Shaping a nanobody against an HPt domain-containing protein

The target, an HPt domain-containing protein from Bacteroidota (possibly one domain of it): MLDRVYDLIQLEELSGGDQDFISMMVDTFLEHTPGQLDELIKAQASNDMVTFGAISHKIKPNIDMFGIKKIIQDIRDLEQLGKAGQNNSELQTKLANVEAELIIAFEQLRQR

The starting nanobody: QLQLVESGGGLVQAGGSMRLSCAASGTEIIILMGWHRQAPGKQRELVARISDDKPYYDDSVKGRFTISRDNTKNTVYLQMNSLKVEDTAVYYCAALTIEVTPYGFQFWPYWGQGTQVTVSS

Backbone model:
């Protein structure tokens, strides 16, 4: 079994450990974040760097809230590269890292 | 962007009562509001929160404190009865919001500046 790539520490602090609330937050994340990731990938592929920067900015706090620590710096870097219009190999590598880790997080959160 | 403004703190004798208010201003959808407190030298701890009209209370305040929300004013209240010296702390209002856009979804936590509650014996 893979080590858990997310944590719920911030959600537990805010909710007092209310598992119904935490489950609602997890369900909302799983409902919307995969689509955010898809649109981020599409924006990169079409060289739409304005949209790429905007999505990177929006997805970043969600990654942080769910404690997906391994890619927090990657998503910060993606936002900056997107704002700078730099659709280069560094961006593509970091986007691949973000995609891979989020896919694992989605699966682990679904099985929770 | 959301702003949280606390009011109602101060000095009270043990056994007394006090009501805290927290008004939220802004257009964001609030999914949780609540109160945390921090006594000197201690970690901030949840006191009470309300989400979808369902309250939760820390065991140390259950039966003495009541949280309620007026959704028409985006305001949450903490009624504190039978106050004890150990309730002395800075009380912080907190809110969690959600934003859904065509680019997706984000959660934002917000904290107020805090209000001092001092319970004297």
């Amino acid at each position: 079994m893979l080590d858990r790539v997310y944590d719920l520490i911030q959600l537990e602090e805010l909710s007092g450990g209310d598992q119904d609330f935490i489950s609602m937050m997890v369900d909302t994340f799983l409902e919307h974040t995969p689509g955010q990731l898809d649109e981020l990938i599409k924006a990169q592929a079409s060289n739409d760097m304005v949209t790429f920067g905007a999505i990177s900015h929006k997805i970043k706090p969600n990654i942080d809230m769910f404690g997906i620590k391994k890619i927090i710096q990657d998503i910060r870097d993606l936002e900056q590269l997107g704002k700078a219009g730099q659709n280069n190999s560094e961006l593509q590598t970091k986007l691949a890292n973000v995609e891979a880790e989020l896919i694992i997080a989605f699966e682990q959160l679904r099985q929770r | 962007q959301l702003q949280l403004v606390e009011s109602g703190g101060g000095l009270v004798q043990a056994g007394g009562s006090m009501r805290l208010s927290c008004a939220a201003s802004g257009t964001e959808i609030i999914i949780l509001m609540g109160w945390h407190r921090q006594a000197p030298g201690k970690q901030r701890e949840l006191v009470a929160r309300i989400s979808d009209d369902k309250p939760y209370y820390d065991d140390s305040v259950k039966g003495r404190f009541t949280i309620s929300r007026d959704n028409t004013k985006n305001t949450v209240y903490l009624q504190m009865n039978s106050l004890k010296v150990e309730d002395t702390a800075v009380y912080y209002c907190a809110a969690l919001t959600i934003e859904v856009t065509p680019y997706g979804f984000q959660f934002w936590p917000y904290w107020g500046q805090g209000t001092q509650v001092t319970v004297s014996s």

The target site is mostly helical, with nonpolar residues such as Leu14, Phe21, Met25 and Met65 alongside polar or charged ones such as Asp18, Gln36, Lys58 and Asn62. All structures and binding effects here are computed rather than measured. Numbering runs sequentially along each chain, not by an antibody scheme. Each step mutates the baseline, the best binder so far.

Problem 1. What happens to binding when the binder carries isoleucine in place of Phe107?

Solution. Predicted binding improves. The starting design has no reliable placement on the target, whereas Ile107, in CDR3, rests against target Met25 and Met65 and hydrogen-bonds through its backbone to Asn62. A smaller aliphatic group may fit these methionines better than a ring. This variant becomes the baseline.

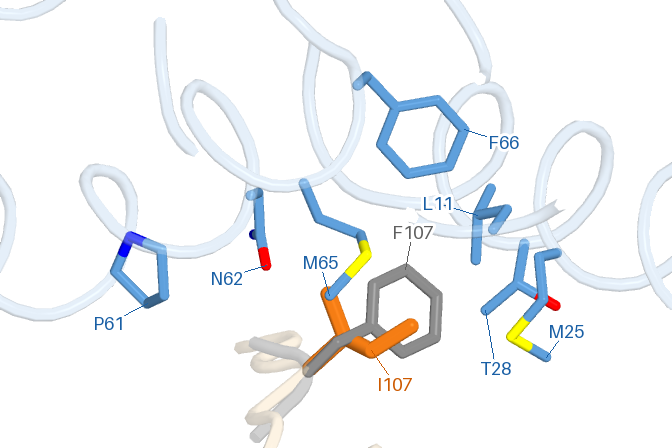
Isoleucine (orange) in place of Phe107 (gray), with target residues including Met25, Asn62 and Met65 in blue. Here and below, any dashes link polar atoms that lie close in one sampled model; a bond that most other predictions lack is treated as absent in the text.

Problem 2. Would serine in place of Gln106 make binding weaker or stronger?

Solution. Much stronger, by prediction. In CDR3, glutamine lies against target Lys58, while serine hydrogen-bonds to that lysine's backbone. Binder Glu99 gains a salt bridge to Lys58, and binder Leu96 and Tyr103 reach target Met65 and Thr51, respectively. The short side chain may let the loop settle closer. Serine is kept.

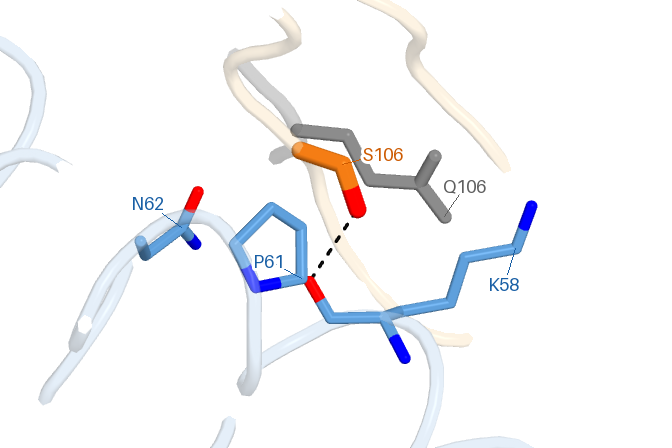
Serine in place of Gln106, with target Lys58, Pro61 and Asn62.

Problem 3. True or false: asparagine in place of Ile31 would cost some binding.

Solution. True, predicted binding falls. This CDR1 isoleucine packs against target Phe21 and Met25, but asparagine only grazes Phe21 and Met24. Although binder Ile98 picks up Met25, a polar amide seems a poor match for this oily patch. Ile31 stays.

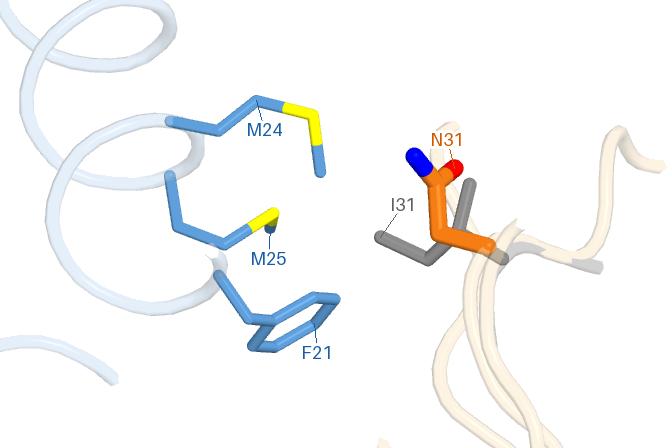
Asparagine in place of Ile31, with target Phe21, Met24 and Met25.

Problem 4. Is tryptophan in place of Leu32 predicted to improve on the baseline?

Solution. No, it is a large setback. The CDR1 leucine touches target Leu14, Ser15 and Phe21, and tryptophan loses Ser15. Binder His36 and Leu46 gain contacts, but Ile31, Ser51 and Leu96 lose packing on target Met25, Phe21 and Met65, respectively. The bulky ring probably shifts the binder. Leu32 stays.

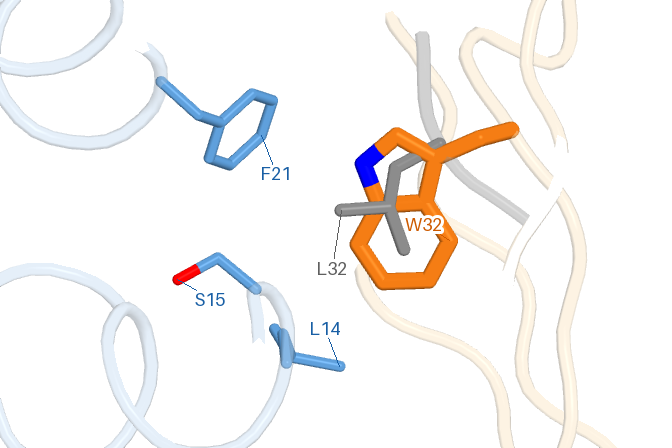
Tryptophan in place of Leu32, with target Leu14, Ser15 and Phe21.

Problem 5. How does affinity respond to aspartate in place of Glu99, tyrosine in place of Phe105 and alanine in place of Pro109?

Solution. Predicted affinity drops sharply, and no reliable complex emerges. In the baseline's CDR3, Glu99 pairs with target Lys58, Phe105 lies against Thr28, Phe29 and His32, and Pro109 covers Met65. No single mutation can be blamed, and none is kept.

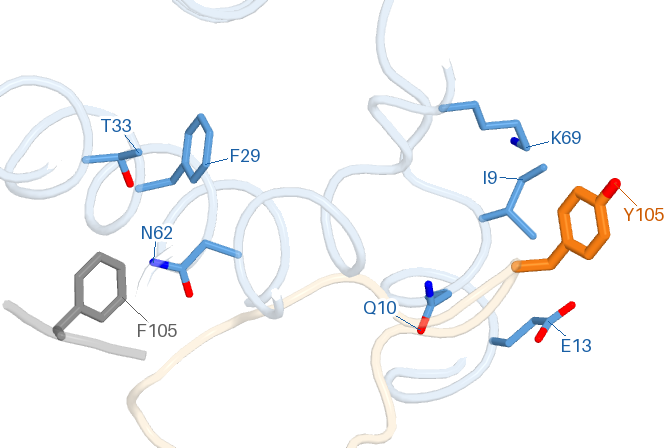
Tyrosine in place of Phe105, overlaid on the earlier pose, with target Phe29, Thr33 and Asn62.

Problem 6. True or false: with tyrosine in place of Leu96, the binder holds less tightly.

Solution. True, far less tightly in the prediction. Leu96, in CDR3, contacts target Phe21 and Met65, while the variant cannot be placed with confidence. A larger, hydroxyl-bearing ring may not fit this nonpolar space. Leu96 stays.

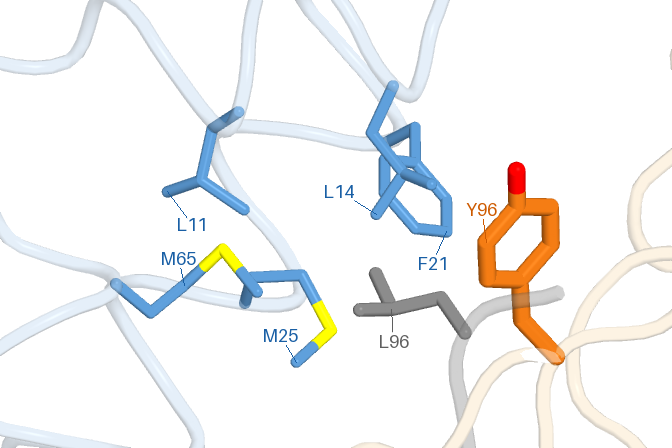
Tyrosine in place of Leu96, with target Phe21, Met25 and Met65.

Problem 7. What happens to binding with valine in place of Phe105?

Solution. Predicted binding deteriorates greatly. Phe105 packs against target Thr28, Phe29 and His32, and its backbone hydrogen-bonds to Gln36 and Asn62. Valine yields no dependable pose, perhaps because it is too short to support this stretch of loop. The baseline stands.

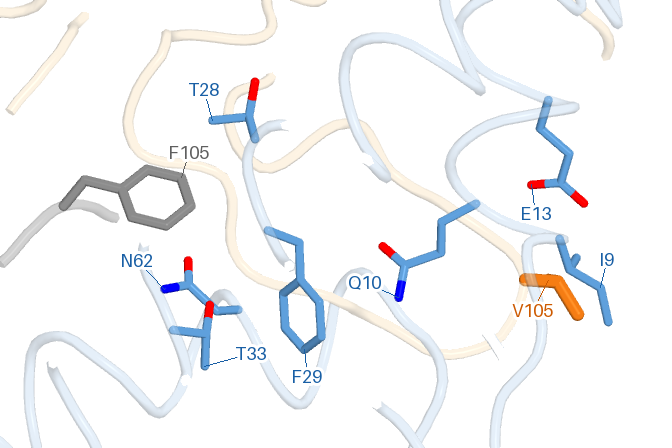
Valine in place of Phe105, overlaid on the earlier pose, with target Thr28, Phe29 and Asn62.

Problem 8. Would alanine in place of Gly104 make binding weaker or stronger?

Solution. Much weaker, by prediction, with no trustworthy placement. This CDR3 glycine only brushes target Gln36, so contacts explain little. The loop may need a backbone shape or tight clearance that glycine allows. Gly104 stays.

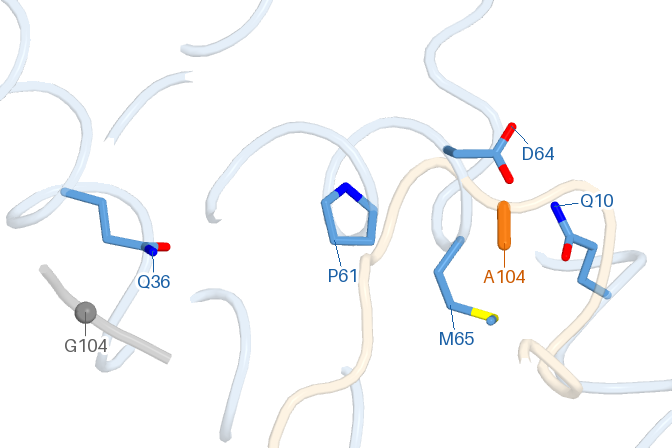
Alanine in place of Gly104, overlaid on the earlier pose, with target Gln36, Pro61 and Met65.

Problem 9. True or false: asparagine in place of Lys54 would cost some binding.

Solution. True, the predicted loss is large. The CDR2 lysine skims target Asp18, while asparagine makes no lasting contact. Binder Arg49 and Ser51 also lose packing on target Ser15 and Phe21, respectively. Attraction to acidic Asp18 may steady this loop, though so faint a contact hardly explains the size of the loss. Lys54 stays.

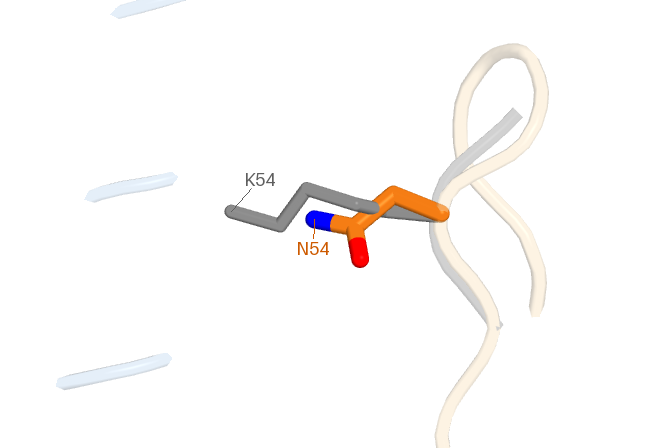
Asparagine in place of Lys54, with the old binder overlaid on the new pose and no target residue near enough to draw.

Problem 10. Is a variant with aspartate in place of Thr101, isoleucine in place of Phe105 and asparagine in place of Trp108 predicted to be an improvement?

Solution. Yes, an improvement. Where Thr101 hardly reaches target Lys58, Asp101 packs against it and forms a salt bridge. Ile105 gives up target Thr28 and Phe29 but keeps His32 and the backbone bonds to Gln36 and Asn62. Asn108, like tryptophan, touches target Pro61. Binder Glu99, Tyr103 and Ser106 all add contacts with Lys58. A closer grip on that lysine may explain the gain, but no mutation earns credit alone. All three CDR3 mutations enter the baseline.

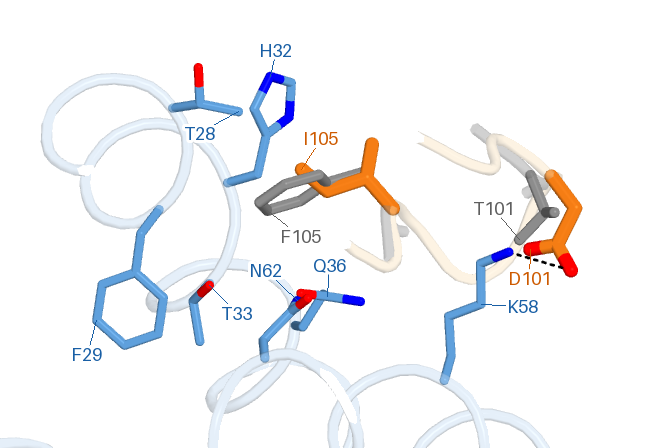
Isoleucine in place of Phe105 and aspartate in place of Thr101, with target His32, Gln36, Lys58 and Asn62.

Problem 11. How does affinity respond to aspartate in place of Glu99 alone?

Solution. There is no discernible predicted effect. Both acids make a salt bridge and a backbone hydrogen bond with target Lys58, so the shorter one apparently reaches well enough. The baseline keeps Glu99.

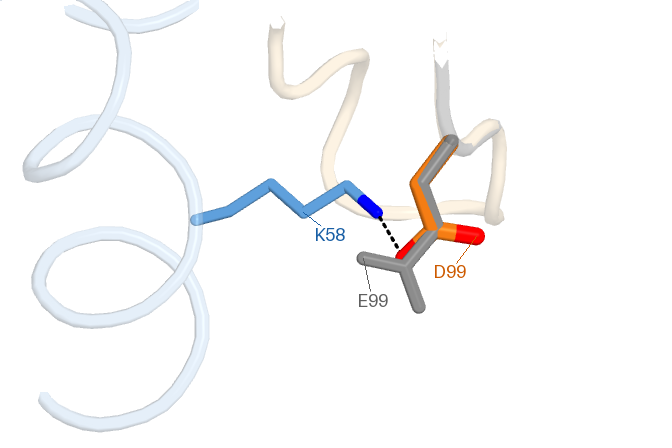
Aspartate in place of Glu99, with target Lys58.

Problem 12. True or false: with leucine in place of Ser106, the binder holds less tightly.

Solution. True, predicted binding is far weaker. Leucine still touches target Lys58 and Pro61 but lacks serine's hydrogen bond to the lysine's backbone. Binder Glu99 loses its backbone bond to Lys58, Asp101 its packing there, and Leu96 its contact with target Met65. Extra bulk plausibly lifts the loop away. Ser106 stays.

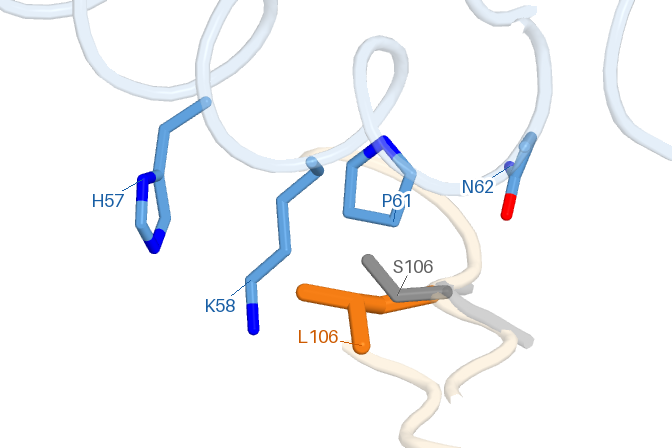
Leucine in place of Ser106, with target Lys58, Pro61 and Asn62.

Problem 13. What happens to binding with leucine in place of Asp101?

Solution. Predicted binding stays about level. Leucine still lies against target Lys58, without the salt bridge. Binder Glu99 loses its backbone bond to Lys58, Ser106 its packing there, and Tyr103 its contact with target Ala54. Meanwhile Tyr103 gains target Glu39 and Ile105 gains Thr28, which may compensate. The charge at 101 appears dispensable, though Asp101 stays.

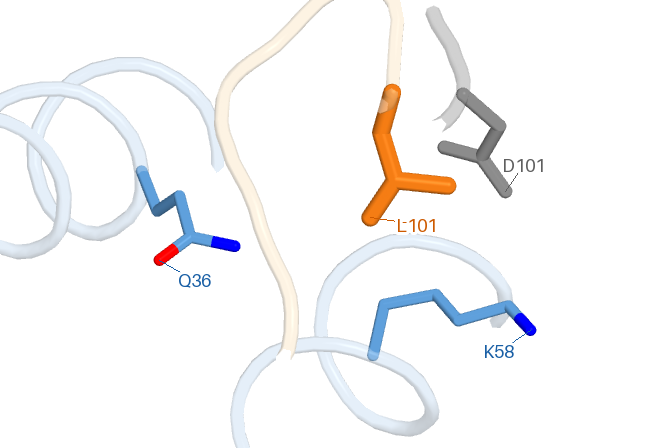
Leucine in place of Asp101, with target Gln36 and Lys58.

Problem 14. Would leucine in place of Arg49, arginine in place of Tyr103 and isoleucine in place of Gly104 make binding weaker or stronger?

Solution. Far weaker, by prediction, with no convincing pose. In the baseline, CDR2 Arg49 pairs with target Asp18 and hydrogen-bonds to the Ser15 backbone. CDR3 Tyr103 covers target Thr51, Ala54, Ile55 and Lys58, while Gly104 grazes Gln36 and Lys58. Losing glycine might suffice, given step 8, but the effects cannot be separated. The baseline stands.

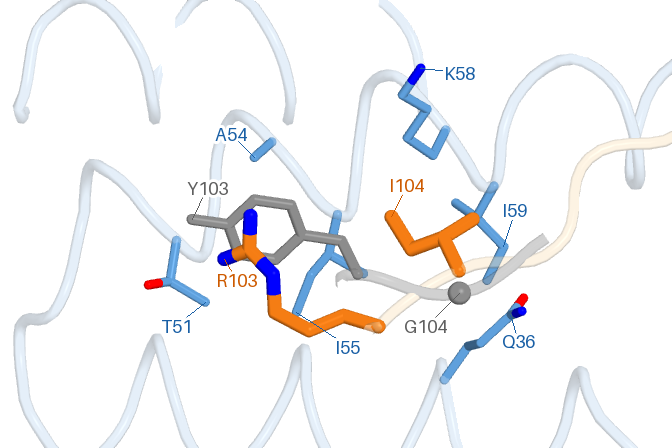
Arginine in place of Tyr103 and isoleucine in place of Gly104, with target Gln36, Thr51, Ile55 and Lys58.

Problem 15. True or false: aspartate in place of Glu99, tryptophan in place of Gly104 and asparagine in place of Ser106 would cost some binding.

Solution. True, much predicted binding is lost. Asp99 lets go of target Lys58, Trp104 presses on Ile55 and Lys58, and Asn106 hydrogen-bonds to Asn62 instead of the Lys58 backbone. Binder Ile107 gains target Phe66, but Asp101 loses packing on Lys58, and Tyr103 on Thr51 and Ala54. Since Asp99 alone is neutral, added bulk at 104, 106 or both is the likelier cause. None is kept.

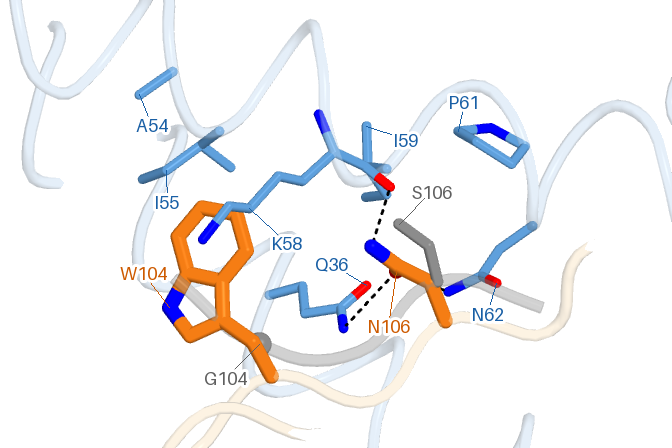
Asparagine in place of Ser106 and tryptophan in place of Gly104, with target Ile55, Lys58 and Asn62.

Problem 16. Is a variant with leucine in place of Tyr103, arginine in place of Ser106 and arginine in place of Pro109 predicted to be an improvement?

Solution. No, it is a setback. Leu103 keeps the backbone bond to target Gln36 but packs only against Ala54. Arg106 hydrogen-bonds to target His57 instead of Lys58, and Arg109 trades Met65 for Gln10 and Leu14. Binder Ile31 loses target Phe21, Arg44 its salt bridge to Glu13, and Glu99 its backbone bond to Lys58. The new contacts apparently do not repay these combined losses, and the baseline stands.

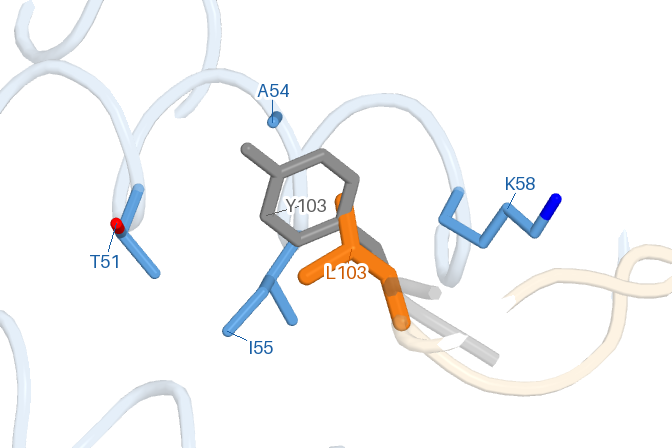
Leucine in place of Tyr103, with target Thr51, Ala54, Ile55 and Lys58.

The best design comes from step 10 and carries Asp101, Ile105, Ser106, Ile107 and Asn108. It has a confidently modelled interface and is predicted to bind far better than the start.

Its sequence: QLQLVESGGGLVQAGGSMRLSCAASGTEIIILMGWHRQAPGKQRELVARISDDKPYYDDSVKGRFTISRDNTKNTVYLQMNSLKVEDTAVYYCAALTIEVDPYGISINPYWGQGTQVTVSS

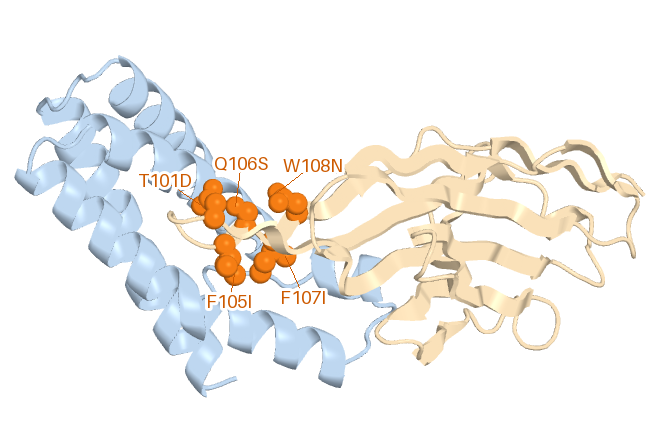
The final complex, with the target pale blue, the binder pale orange and side chains that differ from the start as orange spheres.

Against this target, the predictions favor a CDR3 that surrounds target Lys58, with either acid at 99, tyrosine at 103, glycine at 104 and a small, hydrogen-bonding serine at 106. Position 101 accepts aspartate or leucine. Position 105 works with phenylalanine or, alongside its companion mutations, isoleucine, its backbone bonding to target Gln36 and Asn62. Medium aliphatic side chains at binder positions 31, 32, 96 and 107 suit the target's Leu14, Phe21, Met25 and Met65, while basic residues at 49 and 54 face target Asp18. The predictions disfavor aromatic rings at 32, 96 and 107, asparagine at 31 or 54, valine at 105, and added bulk at 104 or 106.